# Minibinder mutations at the surface of a RelE/ParE toxin

The target was a bacterial type II toxin-antitoxin system RelE/ParE family toxin.

Target sequence: MRIFKNQWIVKFAKKHKINDSELLEAVERADNGLIDADLGGGVIKQRIARQGQGRSGGYRSLILFKQADKAFFVYAFAKNDRENISDKELDVYRKAAAYYLKYTRAELAALKEDGIITEIES

Starting binder sequence: SIIIIFKGMLFIIQVKVKMSSGGKLSPELRDQLNDLLSRLKSFRAEEKDPDNIETYDNMISTVKRLLQ

Here is the predicted structure of the unmutated complex.
Amino acid sequence: MRIFKNQWIVKFAKKHKINDSELLEAVERADNGLIDADLGGGVIKQRIARQGQGRSGGYRSLILFKQADKAFFVYAFAKNDRENISDKELDVYRKAAAYYLKYTRAELAALKEDGIITEIES
Amino acid sequence: SIIIIFKGMLFIIQVKVKMSSGGKLSPELRDQLNDLLSRLKSFRAEEKDPDNIETYDNMISTVKRLLQ
């Protein structure tokens, strides 16, 4: 399982002090079949457990996800800031998942080289 | 908005992937990048969240490098 953040998630996580182990745990639950919300088309929504606050604290993330393969964190929000994603917005994420989840190792390496995506060690 | 940032990032990613395989910017792709650059500058100018402003700046810098 390879796990990535886009640049926006890197800034969000830094601002809200969400560390990589907390993001990794959310993907590991999904990889084990524990998906908090399956939005279809390779898009899932997962709770982010906070260190010292438990899994029910604070944040949710949209993840472009394929089991046993790849995950991309692409958006996050606090529990009560945004509950619903519009159908049009969700369709954008689904279309993106079709590209993101098919990138080869060489393509991912190129994106990492420029800092466009950041890989979480796992 | 976040969806505008995400769409811009997706387009930048697609260009980077194409160029990493030895492709060159077609005139059509160059026009699309110039259009994206103009739109990013406009959204950046209206943005009030400092983190989103920085994200727009990074995207603008990346698009400029692709166009050089």

Every structure was computed and every effect came from comparing predicted interfaces, so nothing here was measured.

## 1. M9N and R65H

Met9, on the binder's first helix, lay against target Asn6, Gln7 and Trp8, while Arg65, on its third helix, grazed target Asp114. With both mutated, predicted binding was far weaker, and the starting design was kept. The mutant could not be placed reliably on the target, so there were no new contacts to interpret, and neither mutation could be blamed alone.

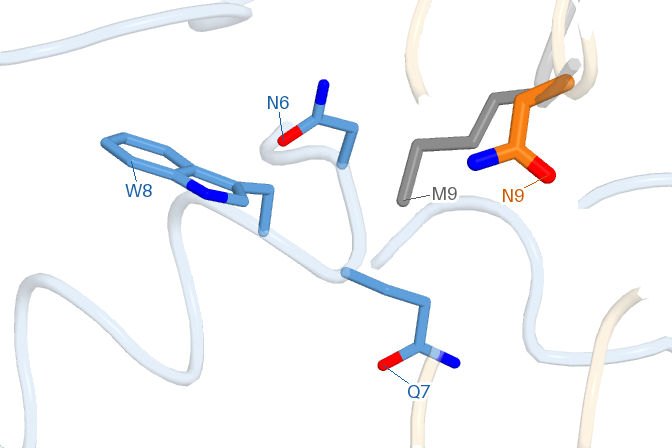
M9N beside target Asn6, Gln7 and Trp8, with the old side chain gray, the new one orange and target residues blue. Here and below, any dashes link polar atoms that lie close in one sampled model; the discussion ignores those that don't recur across predictions.

## 2. S21K

Ser21, on the binder's first helix, had no consistent partner on the target. Lysine here was predicted to be beneficial, and S21K was carried forward. Lys21 rested against target Glu107 and formed a salt bridge with it, suggesting that a long, positive side chain could use an acidic group beyond serine's reach.

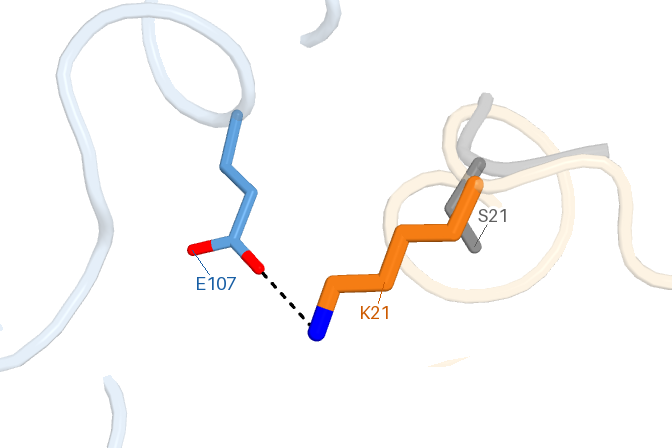
S21K with target Glu107.

## 3. I3V and R65M

Binder Ile3, near the start of the first helix, touched target Glu89, Val92 and Tyr93, whereas binder Arg65 made no lasting contact. The modelled interaction became far weaker than in the best design so far, and both mutations were dropped. Val3 reached only Glu89, Met65 found no partner, and binder Ile5 and Met9 lost contacts along target Asn6 to Trp8. Shortening a hydrophobic anchor may have loosened the helix, although I3V was not tested alone.

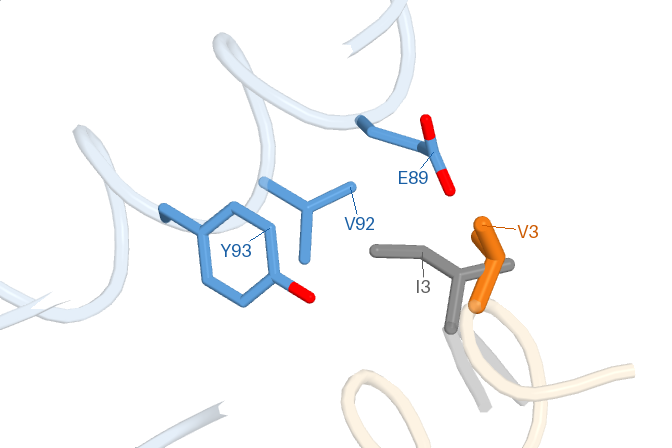
I3V with target Glu89, Val92 and Tyr93.

## 4. I2W

Ile2 of the binder sat against target Trp8 and Tyr75. Replacing it with tryptophan was predicted to be deleterious, so isoleucine stayed. Trp2 kept both partners and added a hydrogen bond to target Tyr93, but binder Ile5 came away from target Trp8, and binder Met9 from target Asn6 and Gln7. The large ring probably fitted only at the expense of packing further along the helix.

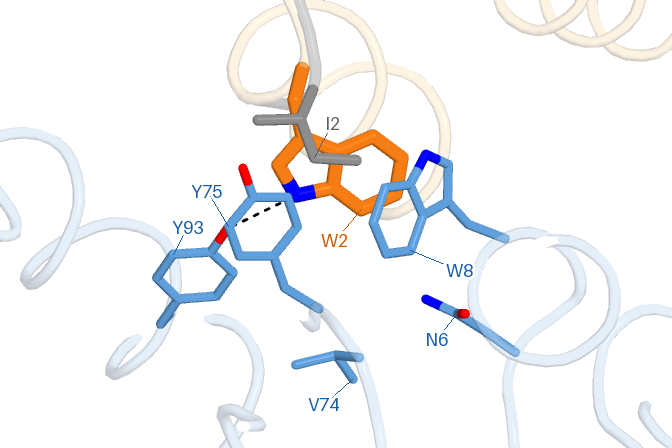
I2W among target Asn6, Trp8, Val74, Tyr75 and Tyr93.

## 5. I13A

Ile13, midway along the binder's first helix, contacted a hydrophobic patch of target Tyr100, Tyr103, Leu111 and Ile116. Alanine made predicted binding far stronger, and this mutant became the best design so far. Ala13 touched only Tyr100, and binder Met9 lost target Gln7, but binder Ile12, Gln14 and Lys16 now reached target Ile116, Tyr99 and Ala110, respectively. The bulky, branched isoleucine had probably kept its neighbors from settling onto the target.

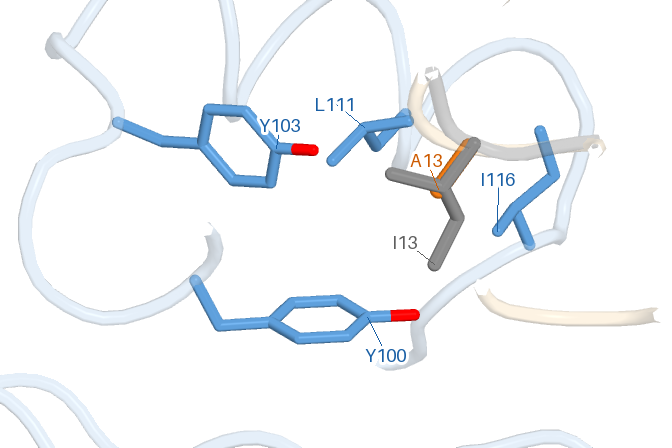
I13A facing target Tyr100, Tyr103, Leu111 and Ile116.

## 6. M9Q

In the best design so far, binder Met9 leaned on target Asn6. With glutamine in its place the modelled interaction got weaker, and methionine was retained. Gln9 hydrogen-bonded to target Gln7 but gave up Asn6, while binder Ile5 and Ile12 lost target Trp8 and Ile116, respectively. An amide is costly to remove from water, and its hydrogen bond apparently did not repay the lost packing.

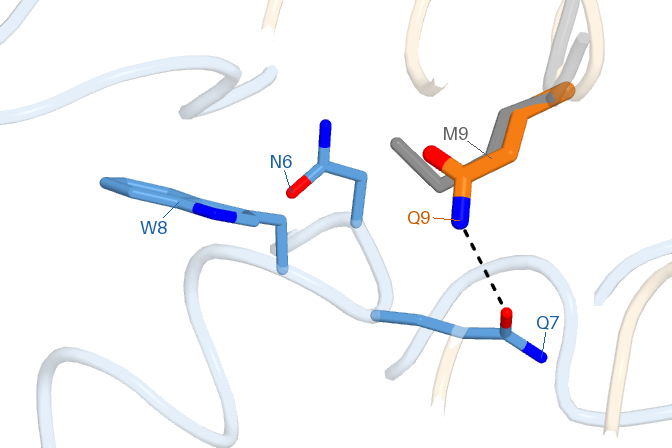
M9Q with target Asn6, Gln7 and Trp8.

## 7. F6M and D49F

Phe6, on the binder's first helix, nestled among target Val74, Val92, Tyr93 and Ala96, and Asp49, in a binder loop, brushed target Lys15. The pair of mutations was predicted to be neutral and was not kept. Met6 touched target Trp8, Tyr75 and Tyr93, while Phe49 had no stable contact. Binder Ile3 lost target Val92 and Tyr93, but binder Met9 gained target Gln7 and Trp8, and binder Leu10 gained target Lys95. Gains and losses seem to have balanced.

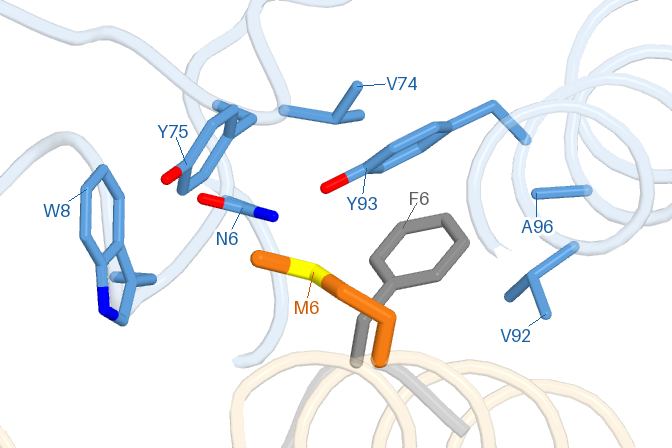
F6M among target Trp8, Val74, Tyr75, Val92, Tyr93 and Ala96.

## 8. A13L

Binder Ala13 touched only target Tyr100. Predicted binding was weaker with leucine, so alanine remained. Leu13 also reached target Tyr103, Leu111 and Ile116, as isoleucine had, and the contacts that binder Ile12, Gln14 and Lys16 had gained with alanine disappeared. That reversal supported the idea that a branched side chain of this size props the helix away.

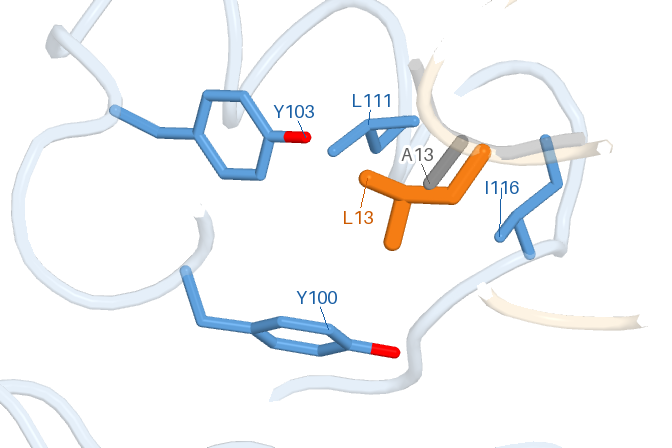
A13L facing target Tyr100, Tyr103, Leu111 and Ile116.

## 9. T55I and L66F

On the binder's third helix, Thr55 only skimmed target Trp8 and Lys11, and Leu66 had no regular partner. The modelled interaction got stronger, and both mutations were carried forward. Ile55 packed against Trp8 and Lys11, whereas Phe66 scarcely met target Asp114.

Binder Lys16 gained a salt bridge to target Glu113, and binder Asn58 a hydrogen bond to target Gln7. Binder Asp51 traded its salt bridge with target Lys15 for contact with Lys11, and binder Ile5 left Trp8. Hydrophobic cover for the target's tryptophan ring and lysine stalk was a plausible cause of the gain, but neither mutation was tested separately.

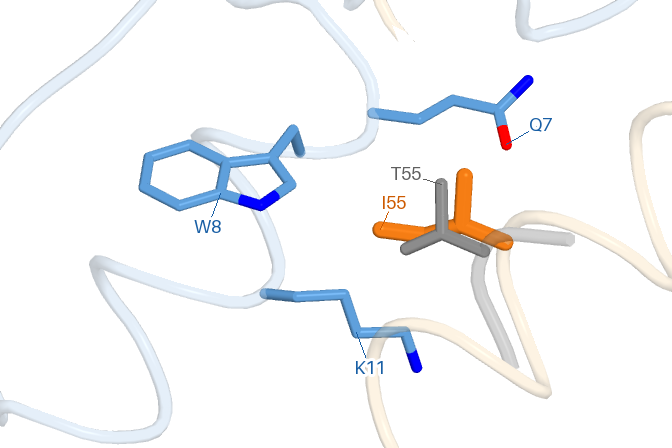
T55I with target Gln7, Trp8 and Lys11.

## 10. A13M

Binder Ala13, still resting on target Tyr100, was changed to methionine. Predicted binding was about the same, and the best design so far stood. Met13 extended to target Tyr103, Leu111 and Ile116 as well. Binder Phe6 and Met9 picked up target Tyr100 and Gln7, respectively, while binder Leu10 and Gln14 lost target Tyr99. Being unbranched and flexible, methionine may have adapted to a space that suited leucine and isoleucine poorly.

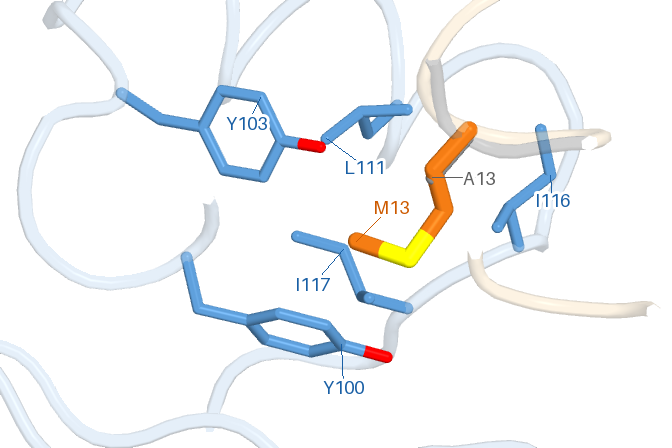
A13M with target Tyr100, Tyr103, Leu111, Ile116 and Ile117.

## 11. A13W

This mutant put tryptophan in place of binder Ala13, next to target Tyr100. It was predicted to be strongly deleterious and was discarded. Trp13 spread over the hydrophobic patch and out to target Asn6, Phe72 and Ile117. However, binder Ile12 lost target Ile116, binder Lys16 its salt bridge to target Glu113, and binder Asn58 its hydrogen bond to target Gln7. The rigid ring probably acted as a wedge, however much surface it touched.

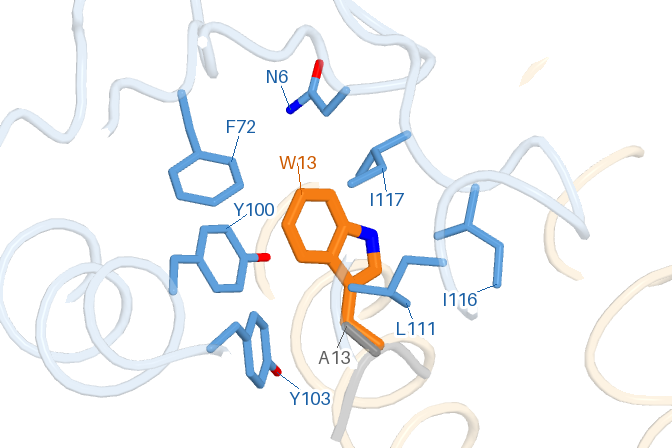
A13W among target Asn6, Phe72, Tyr100, Tyr103, Leu111, Ile116 and Ile117.

## 12. K16F

Lys16, on the binder's first helix, ran along target Ala110, Leu111, Asp114 and Ile116 and formed salt bridges with target Glu113 and Asp114. Phenylalanine weakened the modelled interaction, so lysine was kept. Phe16 had the same packing partners but no salt bridges, and binder Ile12, Ala13 and Asn58 lost contacts, although binder Ile5 regained target Trp8. Positive charge appeared to matter at this acidic edge of the patch.

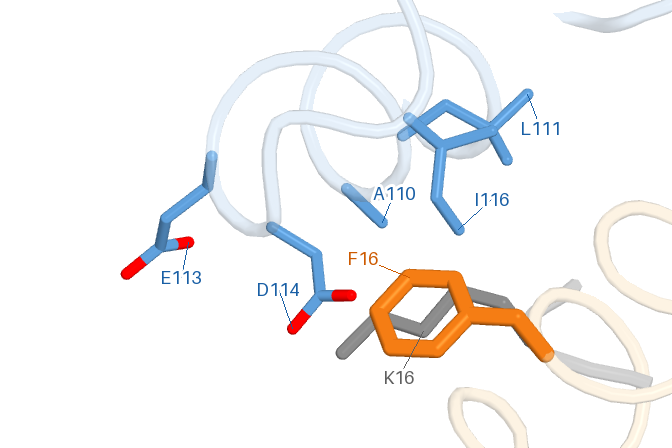
K16F with target Ala110, Leu111, Glu113, Asp114 and Ile116.

## 13. A13V and K16R

Binder Ala13 contacted target Tyr100, and binder Lys16 paired with target Glu113 and Asp114. Mutating both left predicted binding essentially unchanged, and neither mutation was adopted. Arg16 preserved lysine's packing and salt bridges, and Val13 added target Tyr103 and Leu111, with mixed gains and losses elsewhere. Conserved charge and valine's modest size may explain the tolerance, though opposing effects could have cancelled.

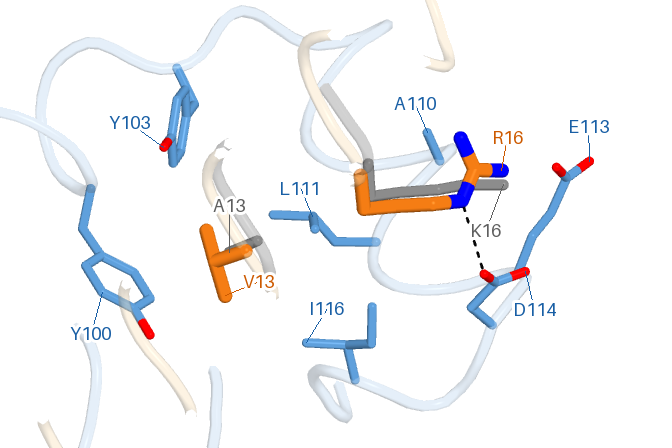
K16R and A13V with target Tyr100, Tyr103, Ala110, Leu111, Glu113, Asp114 and Ile116.

## 14. R65K

In the best design so far, binder Arg65 formed a salt bridge with target Asp114. The change to lysine was predicted to be neutral, and arginine stayed. Lys65 had no persistent target contact, so the bridge probably contributed little, perhaps because binder Lys16 already engaged the same aspartate.

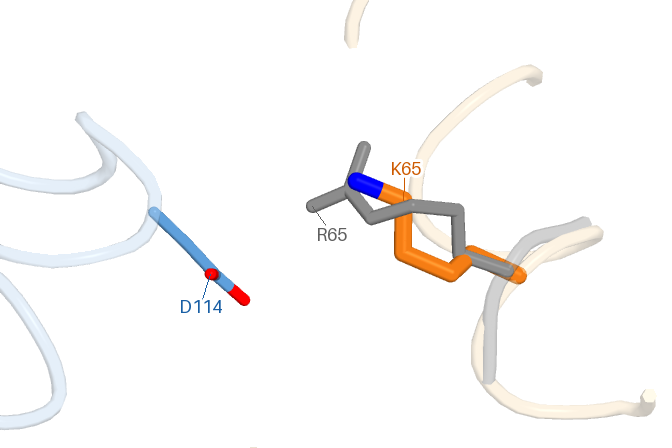
R65K with target Asp114.

## 15. I55L

Binder Ile55 lay against target Trp8 and Lys11. With leucine the modelled interaction was about as strong, and the mutation was not carried forward. Leu55 held both partners and added target Gln7, while binder Asn52 and Asn58 lost their hydrogen bonds to Trp8 and Gln7, respectively. Either aliphatic side chain seemed able to cover this surface.

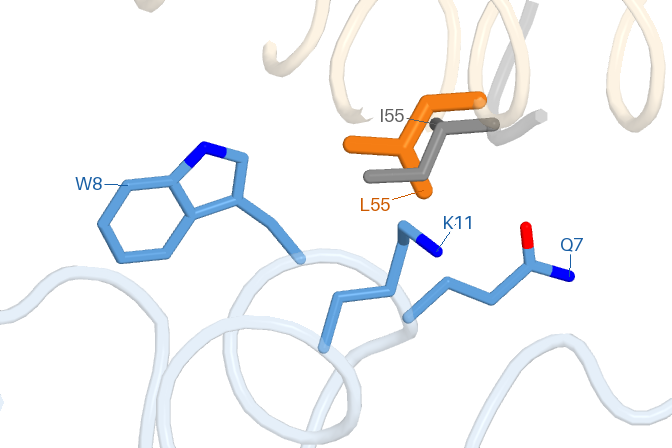
I55L with target Gln7, Trp8 and Lys11.

## 16. Q14W

Gln14, on the binder's first helix, touched target Tyr99. Tryptophan made no clear difference to predicted binding, and glutamine was retained. Trp14 met the same tyrosine and nothing else, which suggested a rim position with room for a large ring but little more for it to grip.

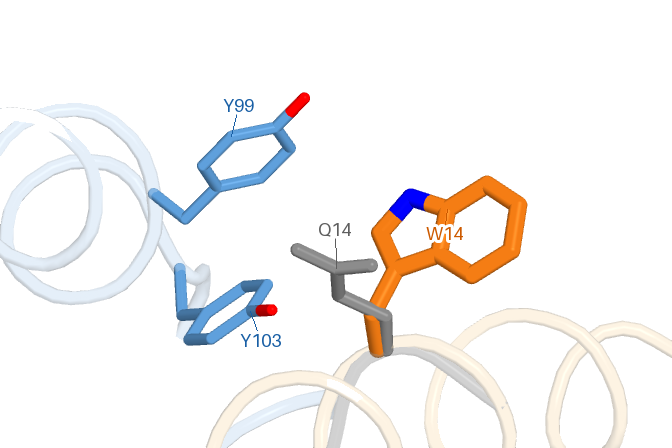
Q14W near target Tyr99 and Tyr103.

## 17. A13L and E54K

Binder Ala13 sat on target Tyr100, while Glu54, on the binder's third helix, lay along target Lys11 and formed a salt bridge with it. Together the mutations were predicted to be deleterious, and both were dropped. Leu13 again covered the hydrophobic patch, as binder Leu10 and Gln14 lost target Tyr99 and binder Lys16 lost its bridge to target Glu113. Lys54 still touched Lys11 but could not pair with it, although binder Asp51 regained its bridge to target Lys15. Leucine alone had weakened predicted binding earlier, so the cost of the charge reversal remained uncertain.

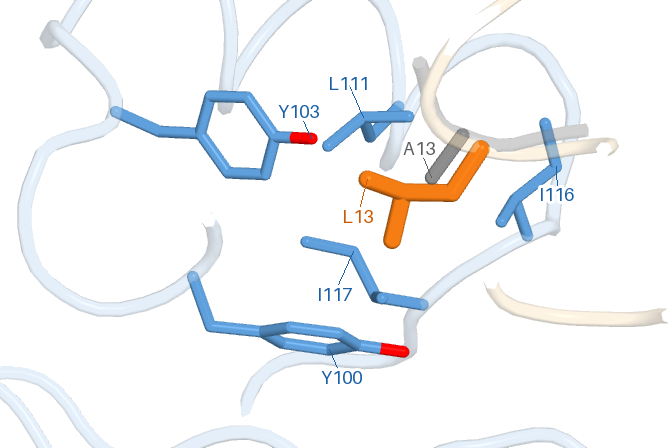
A13L with target Tyr100, Tyr103, Leu111, Ile116 and Ile117.

## 18. M9Y

Binder Met9 contacted target Asn6. Tyrosine here was predicted to be neutral, leaving the best design so far unchanged. Tyr9 lay across target Asn6, Gln7 and Trp8 and hydrogen-bonded to the Trp8 backbone. Its ring may have supplied the nonpolar surface that glutamine lacked, but the contacts did not explain why the extra interactions brought no gain.

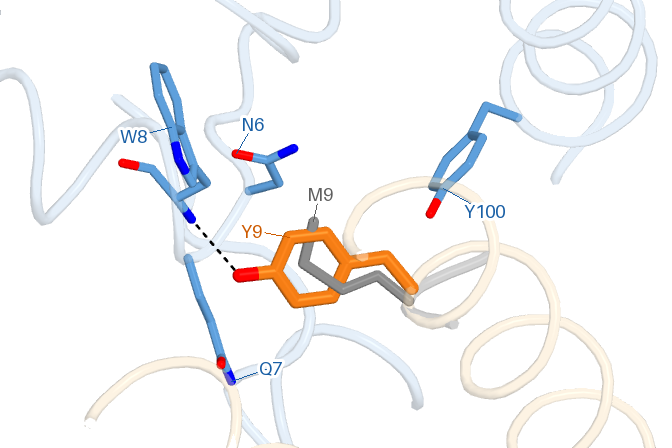
M9Y with target Asn6, Gln7, Trp8 and Tyr100.

## The best design and what the target favors

The best design overall was mutant 9, which carried I13A, S21K, T55I and L66F. Its predicted binding was far stronger than that of the start, and its interface was modelled with confidence.

Final binder sequence: SIIIIFKGMLFIAQVKVKMSKGGKLSPELRDQLNDLLSRLKSFRAEEKDPDNIEIYDNMISTVKRFLQ

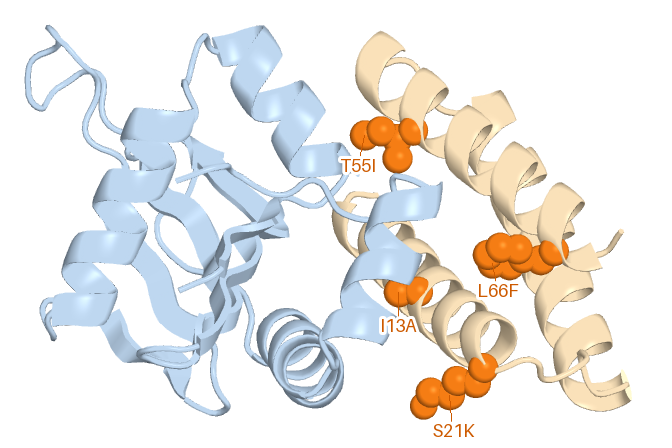
The final complex, with the target pale blue, the binder pale orange and the side chains that differ from the start as orange spheres.

The predictions favored a first helix with a hydrophobic face, in which binder Ile2, Ile3, Phe6, Leu10 and Val17 covered the target from Trp8 and Tyr75, past Val92, Tyr93 and Ala96, to Tyr103 and Leu111. Binder position 13 favored alanine, and tolerated flexible methionine or, alongside K16R, valine. Position 9 accepted methionine or tyrosine.

Around that face, the predictions favored positive side chains at binder positions 16 and 21, the former opposite target Glu113 and Asp114 and the latter opposite target Glu107. On the binder's third helix, isoleucine or leucine at 55 suited target Trp8 and Lys11, with binder Glu54 pairing with that lysine. Binder positions 14 and 65 appeared less demanding.

The predictions argued against isoleucine, leucine or tryptophan at binder position 13, tryptophan at 2, an amide at 9, loss of the charge at 16 and, less certainly, a shorter side chain at 3. They disfavored bulk that won contacts for one residue while keeping the rest of the helix from seating on the target.